A phenylalanine on a helix, flanked in sequence by acidic residues, marked the site studied on the host attachment protein from Lysobacter. The site also took in a neighboring strand. The binder was an antibody Fv, numbered sequentially along each chain.

Target: MKTWILVADEAHARLFESERLDGELSEVADFVHPEAHHADRGHRDRLPRAHQSVGSARHGIEPRTSTEEKVTREFAAELSEFLNEARVAHRYDHLVLMAAPAFLGSVRSELDPQVARMVTHALDKQITDASVDRIRDELRHLH

Starting design: VH: QVQLKESGPGLVAPSQSLSITCTVSGFSFQLSKLHWVRQPPGKGLEWLGVIGALGGTDYNSALMSRLSINRDNSKSQVFLKLNSLQTDDTAIYYCARRMVRYKGYLKYWGQGTLVTVSA VL: DIQMTQSPASLSASVGETVTITCRASENIGRILAWYQHKQGKSPQLLVYNADTLAEGVPSRFSGSGSGTQFSLKINSLQPEDFGSYYCQHGYTPPWTFGGGTKLEIK

Here is the predicted structure of the unmutated complex.
């Protein structure tokens, strides 16, 4: 039984393989999403500041949030398609997801139904930069 | 800043093999599917094939006996090889990438590289 | 394999006119059809995807329609920059195929 462990956020994803949840982790892939950085930089310099109290209705300055959300959804979709290709190629039997809270929702919403059925655990953990030992500790708590 | 750039031999003799390299940047190459498309002079666009993130391929049915697509994730490169060249393989060759969320459409294209097959 | 039949093969029109290009799929492809513009010396540019959705940055004078096996691209109020070649393409299942193209010439 091969388990894949995806540890991800909006900018970065790490993929590990293990034969047993309490066993050795092998790093399978490391994905960087460069477009997340461009969305962040463009956000800060462009908004004019309205000096009047604009009120809650005008808090719907959606263009920047919408831009970040598009970039995030594309990365989540890329990861989900990769996981489906790997399922078809029989690369894993079970899937564990560990992702930053909002990104975990994006990934799960993009999963093919057949991939979703292989998910045994989904954890709201922002530990993409964590050591392998820290990741193994999180897996140990899944029993 | 998604960028794709084709690099090819320019001129090749008939019966030889064509090799073209697509070098990419500005996206997660390891997750990406890459497509090849060509246009012969005075003719329309012709889809050649695709390579998936894990190396799986699909090819144009008319060319599949002569065509192979490979990838090297460490170099962020995809390779097109076409064997047994004829003069009607003269074309501009493009690599292209789709938007994953919108299945079946090519959003990002390289500039293309002209390959001429001539004695 | 799914064949894409595009018509007309060439078309001449004046600036300001409206033109329509059609595309027929040999099998039902749902709405998984794209339209591209290809100007000489440039890379192809996606105009429409999912049959009727404009790609980002494409002028609203372009519109797509259709589903199943019959599709159209309409260009209202032609501009000088609209001349070039146009292609439909299905992405429903590999192998993907393009239509034969339409060369649009401005009178």
């Amino acid at each position: 039984m091969k388990t894949w462990i995806l540890v991800a956020d909006e900018a970065h994803a790490r993929l590990f393989e293990s034969e047993r949840l309490d066993g050795e982790l092998s790093e399978v892939a490391d994905f960087v999403h460069p477009e997340a950085h461009h969305a962040d930089r463009g956000h800060r310099d462009r908004l004019p500041r309205a000096h009047q109290s604009v009120g809650s209705a005008r808090h719907g300055i959606e263009p920047r949030t919408s831009t970040e959300e598009k970039v995030t959804r594309e990365f989540a979709a890329e990861l989900s398609e990769f996981l489906n290709e790997a399922r078809v190629a029989h690369r894993y039997d079970h899937l564990v997801l560990m992702a930053a809270p909002a990104f975990l929702g994006s990934v799960r919403s993009e999963l093919d139904p057949q991939v979703a059925r292989m998910v045994t655990h989904a954890l709201d953990k922002q530990i993409t930069d964590a050591s392998v030992d820290r990741i193994r500790d999180e897996l140990r708590h899944l029993h | 800043q998604v960028q794709l750039k084709e690099s090819g031999p320019g001129l090749v003799a008939p019966s030889q093999s064509l090799s073209i390299t697509c070098t990419v940047s500005g996206f997660s190459f390891q997750l990406s599917k890459l497509h090849w498309v060509r246009q012969p002079p005075g003719k329309g666009l012709e889809w050649l094939g695709v390579i998936g993130a894990l190396g799986g391929t699909d090819y144009n049915s008319a060319l599949m006996s002569r065509l192979s697509i490979n990838r090297d994730n460490s170099k962020s490169q995809v390779f097109l090889k076409l064997n047994s060249l004829q003069t009607d393989d003269t074309a501009i060759y493009y690599c292209a990438r789709r938007m994953v969320r919108y299945k079946g459409y090519l959003k990002y294209w390289g500039q293309g590289t002209l390959v001429t097959v001539s004695a | 394999d799914i064949q894409m039949t595009q018509s007309p093969a060439s078309l001449s029109a004046s600036v300001g006119e409206t033109v329509t290009i059609t595309c027929r799929a040999s099998e039902n492809i749902g709405r998984i059809l794209a339209w591209y513009q290809h100007k000489q010396g440039k890379s192809p540019q996606l105009l429409v995807y999912n049959a009727d959705t404009l790609a980002e940055g494409v002028p609203s004078r372009f519109s797509g329609s259709g589903s199943g096996t019959q599709f159209s691209l309409k260009i209202n109020s032609l501009q000088p920059e609209d001349f070039g070649s146009y292609y439909c393409q299905h992405g429903y299942t590999p192998p993907w195929t393009f239509g034969g193209g339409t060369k649009l010439e401005i009178k």

All structures were modelled, and every change in binding described here was a prediction rather than a measurement. At each step, a script made one or two swaps in the incumbent, the best design so far. Below, binder residues are marked heavy or light, and unmarked residues belong to the target.

## Step 1: heavy 31

Heavy p.Leu31Pro was predicted to be very harmful. In CDR-H1, the leucine had rested against Phe31, Phe75, Glu78, Leu79 and Phe82, a largely hydrophobic patch spanning strand and helix. Proline gave no reliable pose, perhaps because it shortened the side chain and constrained the loop.

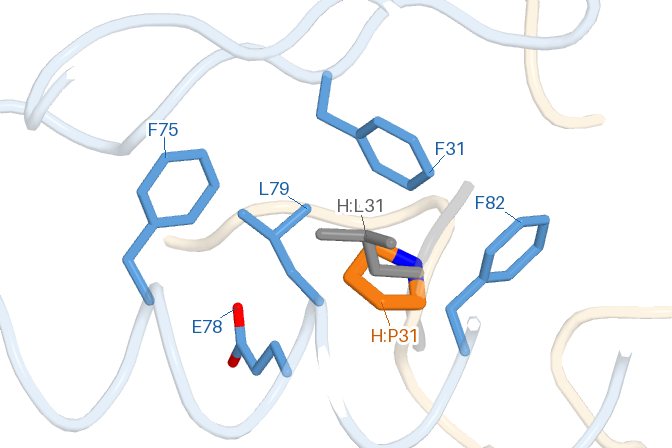
Heavy p.Leu31Pro is shown by Phe31, Phe75 and Phe82, with the old side chain gray, the new orange and target residues blue. Dashes in these pictures mark polar contacts in a single prediction; the text counts only contacts that most of the models share.

## Step 2: heavy 31

Heavy p.Leu31Ile was computed to be neutral and was not retained. Isoleucine kept the same neighbors except Phe75, suggesting that a similar aliphatic side chain could serve. Elsewhere, heavy Ser32 and Leu54 gained hydrogen bonds, while heavy Lys33 lost its salt bridge to Glu81.

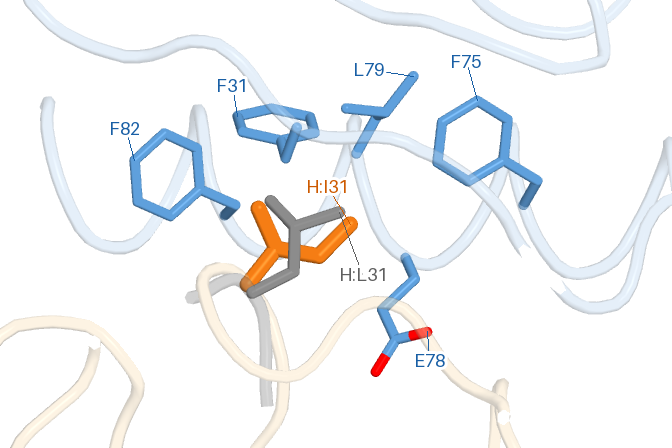
Heavy p.Leu31Ile is shown with Phe31, Phe75, Leu79 and Phe82.

## Step 3: heavy 52 and 54

Heavy p.Gly52Pro with p.Leu54Tyr was inferior by the score. In CDR-H2, the tyrosine preserved leucine's contacts with Phe82, Glu85 and Ala86, reached Ala89 and Arg91, and hydrogen-bonded to Arg91 and, through backbone, Glu85. Proline, like glycine, only grazed Glu85. The richer contacts did not explain the decline, although proline may have strained the loop.

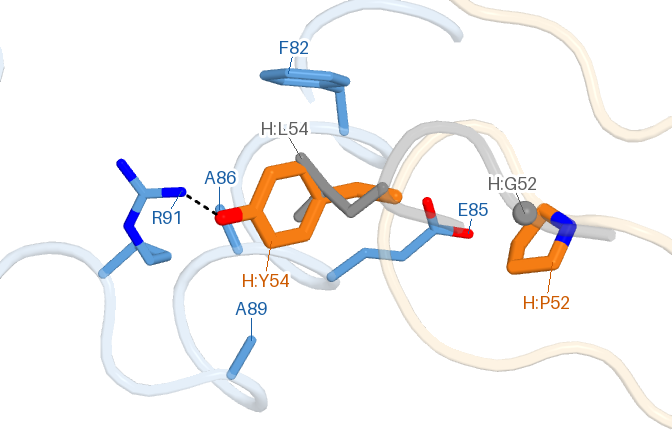
Heavy p.Leu54Tyr and p.Gly52Pro are shown with Phe82, Glu85 and Arg91.

## Step 4: heavy 100

The computation was unfavorable for heavy p.Val100Leu. This CDR-H3 valine had lain against Glu74, Ala77 and Glu78, whereas leucine missed Ala77. The longer side chain may have fitted the helix surface less well.

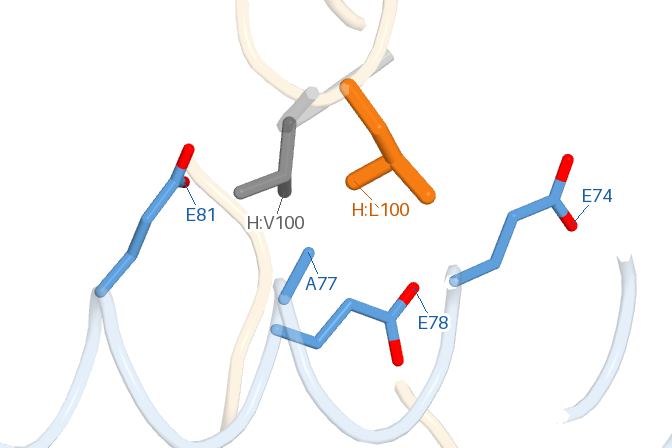
Heavy p.Val100Leu is shown with Glu74, Ala77 and Glu78.

## Step 5: heavy 32

Heavy p.Ser32His was predicted to be helpful and entered the incumbent. Serine had made no lasting contact, but histidine lay against Glu78 and hydrogen-bonded to it, plausibly because its ring offered both reach and a donor for the carboxylate. Heavy Leu54 and Arg101 gained backbone hydrogen bonds to Glu85 and Glu81, respectively. These gains apparently outweighed the loss of salt bridges from heavy Lys33 to Glu81 and heavy Arg97 to Glu78.

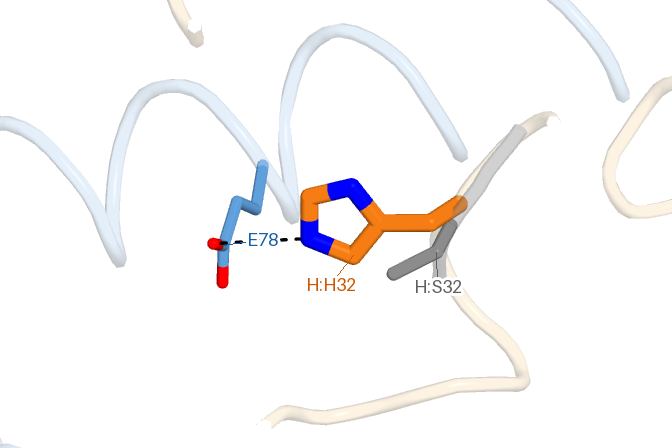
Heavy p.Ser32His is shown with Glu78.

## Step 6: heavy 33 and 54

Together, heavy p.Lys33Arg and p.Leu54Trp were computed to be strongly unfavorable. Arginine formed a salt bridge with Glu85, which lysine had by then only brushed. Tryptophan, however, gave up Phe82, Ala86 and the backbone hydrogen bond, touching only Glu85, and heavy Gln30 lost its bond to the Asp30 backbone. The bulky ring may have fitted poorly, but neither swap was tested alone.

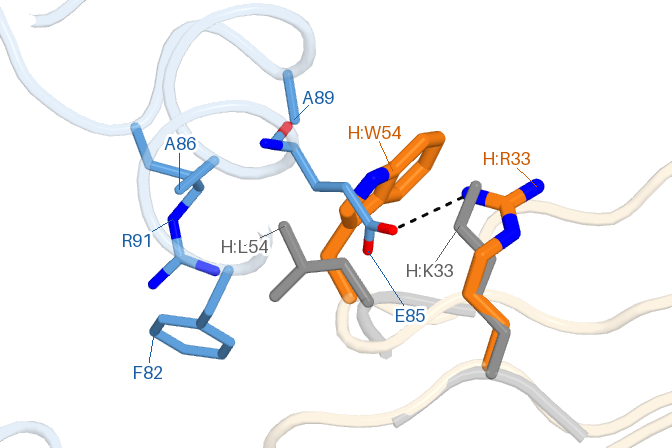
Heavy p.Leu54Trp and p.Lys33Arg are shown with Phe82, Glu85 and Ala86.

## Step 7: heavy 31 and 98

The variant with heavy p.Leu31Gln and p.Arg98Tyr was far inferior by the score. No dependable pose emerged. Glutamine put a polar amide in place of the leucine on the hydrophobic patch, and tyrosine removed the charge that had paired with Glu81. Either could have been responsible.

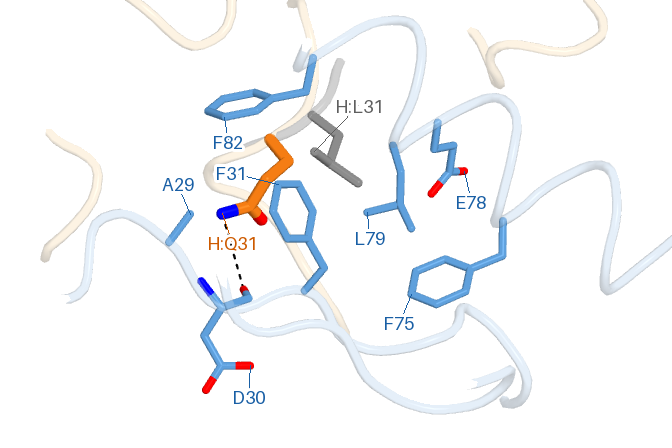
Heavy p.Leu31Gln is shown with Phe31, Phe75, Leu79 and Phe82.

## Step 8: heavy 108

Heavy p.Tyr108Ile was predicted to be harmful. Neither residue touched the target consistently, but heavy Arg101 lost its backbone hydrogen bond to Glu81. The tyrosine may therefore have supported the shape of CDR-H3.

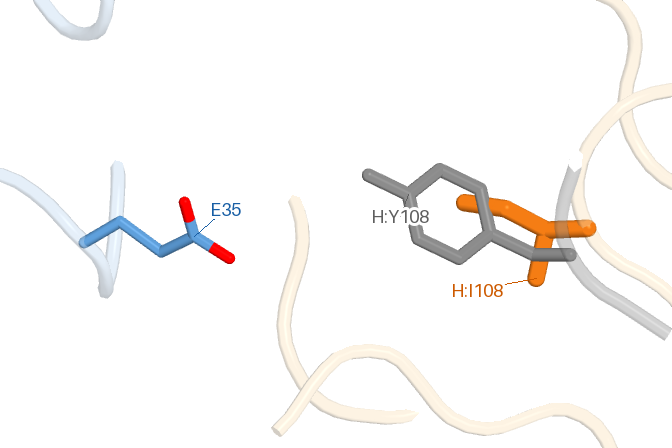
Heavy p.Tyr108Ile is shown with Glu35.

## Step 9: heavy 26 and 100

Combining heavy p.Gly26His and p.Val100Pro was computed to be unfavorable. Histidine hydrogen-bonded to Glu35, which glycine had only skimmed, while proline lay against Glu74 instead of valine's remaining partner, Glu78. Heavy Phe27 settled against Pro34 and heavy Arg97 regained its salt bridge, but heavy Leu31 left Glu78 and heavy Arg101 lost its bond to Glu81. The pair seemed to have shifted both loops at a net cost.

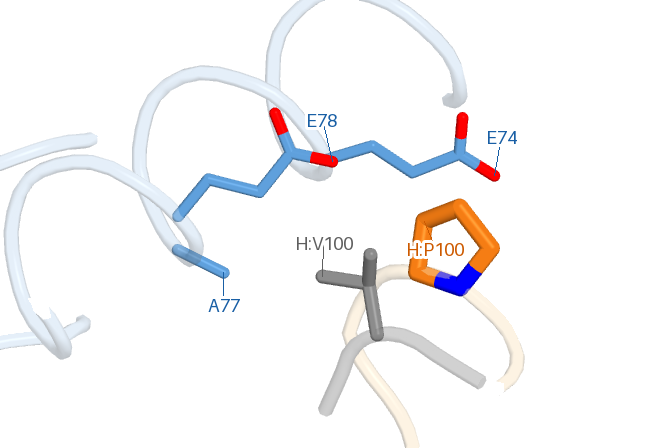
Heavy p.Val100Pro is shown with Glu74, Ala77 and Glu78.

## Step 10: heavy 53

Heavy p.Ala53Arg was markedly inferior by the score. Alanine had sat against Phe82, with a backbone hydrogen bond to Glu85, and arginine could not be modelled in a trustworthy pose. Despite the nearby glutamates, there was probably too little room for a long, charged side chain.

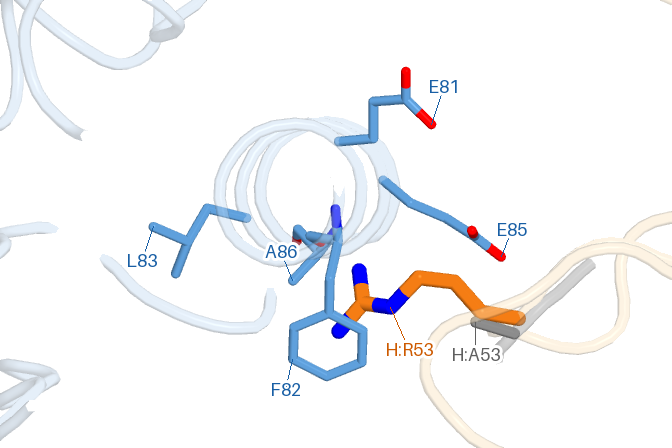
Heavy p.Ala53Arg is laid onto the earlier design's pose beside Glu81, Phe82 and Glu85.

## Step 11: heavy 28 and 30

Heavy p.Ser28Thr with p.Gln30Lys was computed to be favorable, and both swaps were carried forward. Threonine kept serine's hydrogen bond to the Val32 backbone and added contact with Phe31, presumably through its methyl group. Lysine, like glutamine, lay along Phe31 and bonded to the Asp30 backbone, but also brought a positive charge near that acidic residue. Their contributions could not be separated.

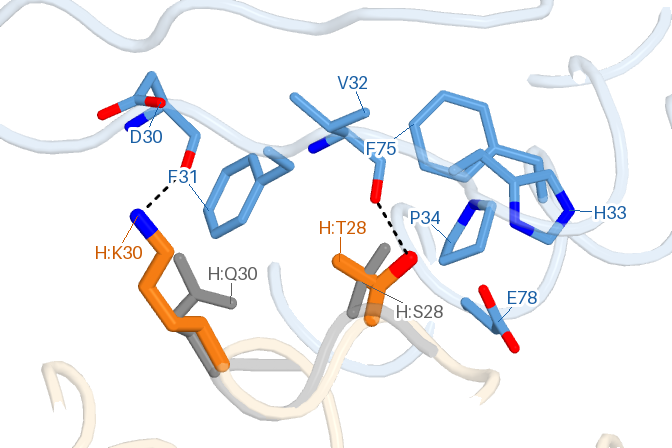
Heavy p.Ser28Thr and p.Gln30Lys are shown with Asp30, Phe31 and Val32.

## Step 12: heavy 27 and 54

A large predicted harm followed heavy p.Phe27Val with p.Leu54Ile. Valine made only glancing contact with Pro34 and Glu78, much as phenylalanine had with Pro34. Isoleucine retained Phe82, Glu85 and Ala86 but missed Arg91, which leucine had reached in the incumbent. These small differences hardly explained the result, though losing the aromatic ring might have unsettled CDR-H1.

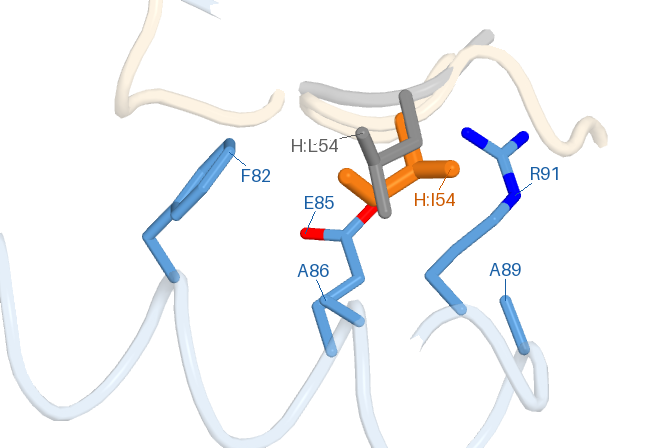
Heavy p.Leu54Ile is shown with Phe82, Glu85, Ala86 and Arg91.

## Step 13: heavy 34 and 98

Heavy p.Leu34Ile with p.Arg98Lys was superior by the score and became the incumbent. Lysine maintained arginine's salt bridge to Glu81, and neither residue at heavy 34 engaged the target steadily. The contacts thus left the gain unexplained.

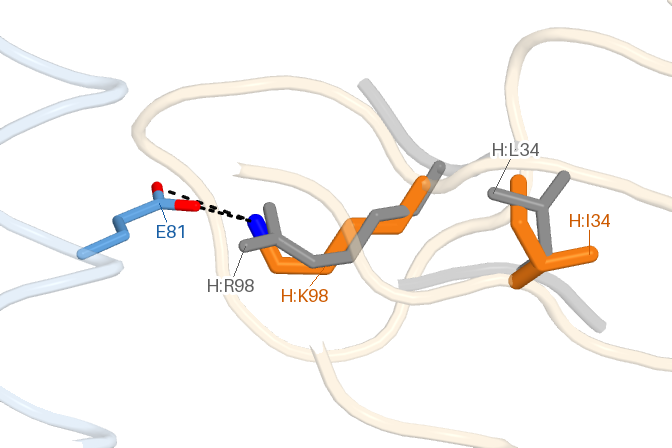
Heavy p.Arg98Lys and p.Leu34Ile are shown with Glu81.

## Step 14: heavy 56 and light 94

Heavy p.Gly56Ala with light p.Pro94Leu was predicted to be harmless, but the incumbent stood. Neither position, in CDR-H2 and CDR-L3 respectively, had a persistent target contact before or after.

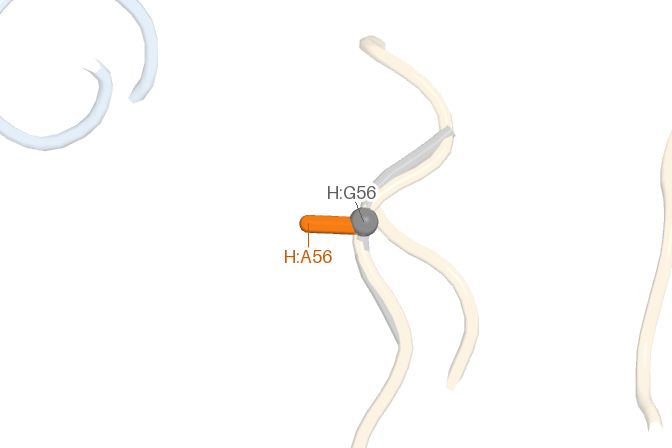
Heavy p.Gly56Ala is shown, with no target residue close enough to draw.

## Step 15: heavy 102 and light 30

The score was essentially unmoved by heavy p.Tyr102His with light p.Gly30Glu, and neither was kept. Histidine, like tyrosine, merely brushed Glu81, and the CDR-L1 position remained without a steady partner.

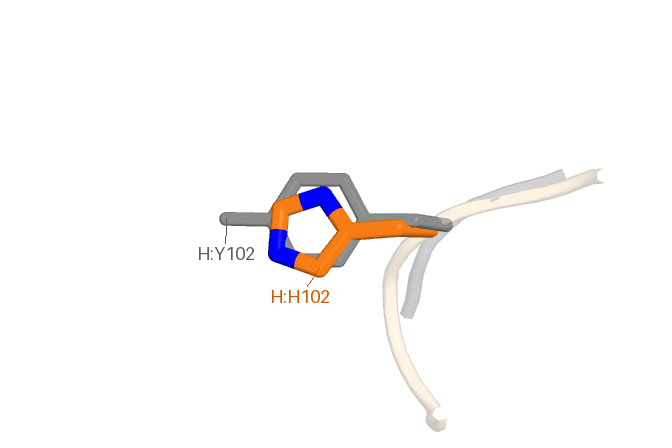
Heavy p.Tyr102His is shown, with no target residue near enough to draw.

## Final design and site preferences

The best design came from step 13 and carried heavy p.Ser28Thr, p.Gln30Lys, p.Ser32His, p.Leu34Ile and p.Arg98Lys. It was far superior to the start by the score, with a confidently predicted interface.

Final design: VH: QVQLKESGPGLVAPSQSLSITCTVSGFTFKLHKIHWVRQPPGKGLEWLGVIGALGGTDYNSALMSRLSINRDNSKSQVFLKLNSLQTDDTAIYYCARKMVRYKGYLKYWGQGTLVTVSA VL: DIQMTQSPASLSASVGETVTITCRASENIGRILAWYQHKQGKSPQLLVYNADTLAEGVPSRFSGSGSGTQFSLKINSLQPEDFGSYYCQHGYTPPWTFGGGTKLEIK

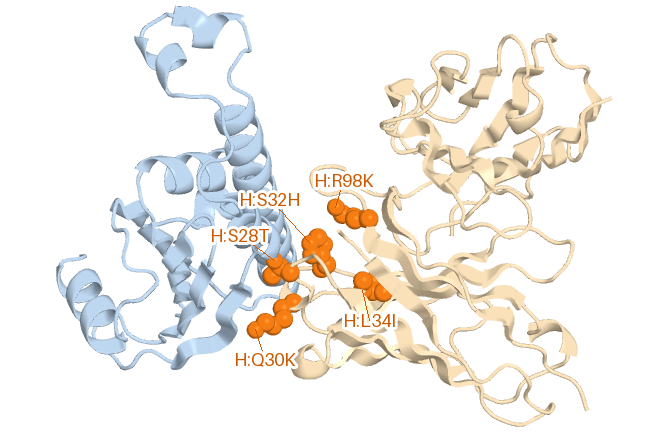
The final complex is shown with the target pale blue, the binder pale orange and changed side chains as orange spheres.

The predictions favored a heavy-chain interface with a hydrophobic center and polar partners for the surrounding acids. Heavy 31 called for leucine or isoleucine against Phe31, Leu79 and Phe82, and heavy 53 for a small residue against Phe82. Leucine at heavy 54 and valine at heavy 100 were never bettered, although replacements at heavy 54 were tested only in pairs.

Around this center, the favored design placed heavy His32 on Glu78, and heavy Thr28 and Lys30 along the strand. Heavy Lys30, Lys98 and Arg101 formed salt bridges with Asp30, Glu81 and Glu110, respectively, although heavy Arg101 also lay near the like-charged Arg73.

The predictions argued against proline at heavy 31, arginine at heavy 53, leucine at heavy 100 and isoleucine in place of heavy Tyr108. With less certainty, they also disfavored a polar residue at heavy 31, aromatic bulk at heavy 54, and the loss of heavy Phe27 or the positive charge at heavy 98.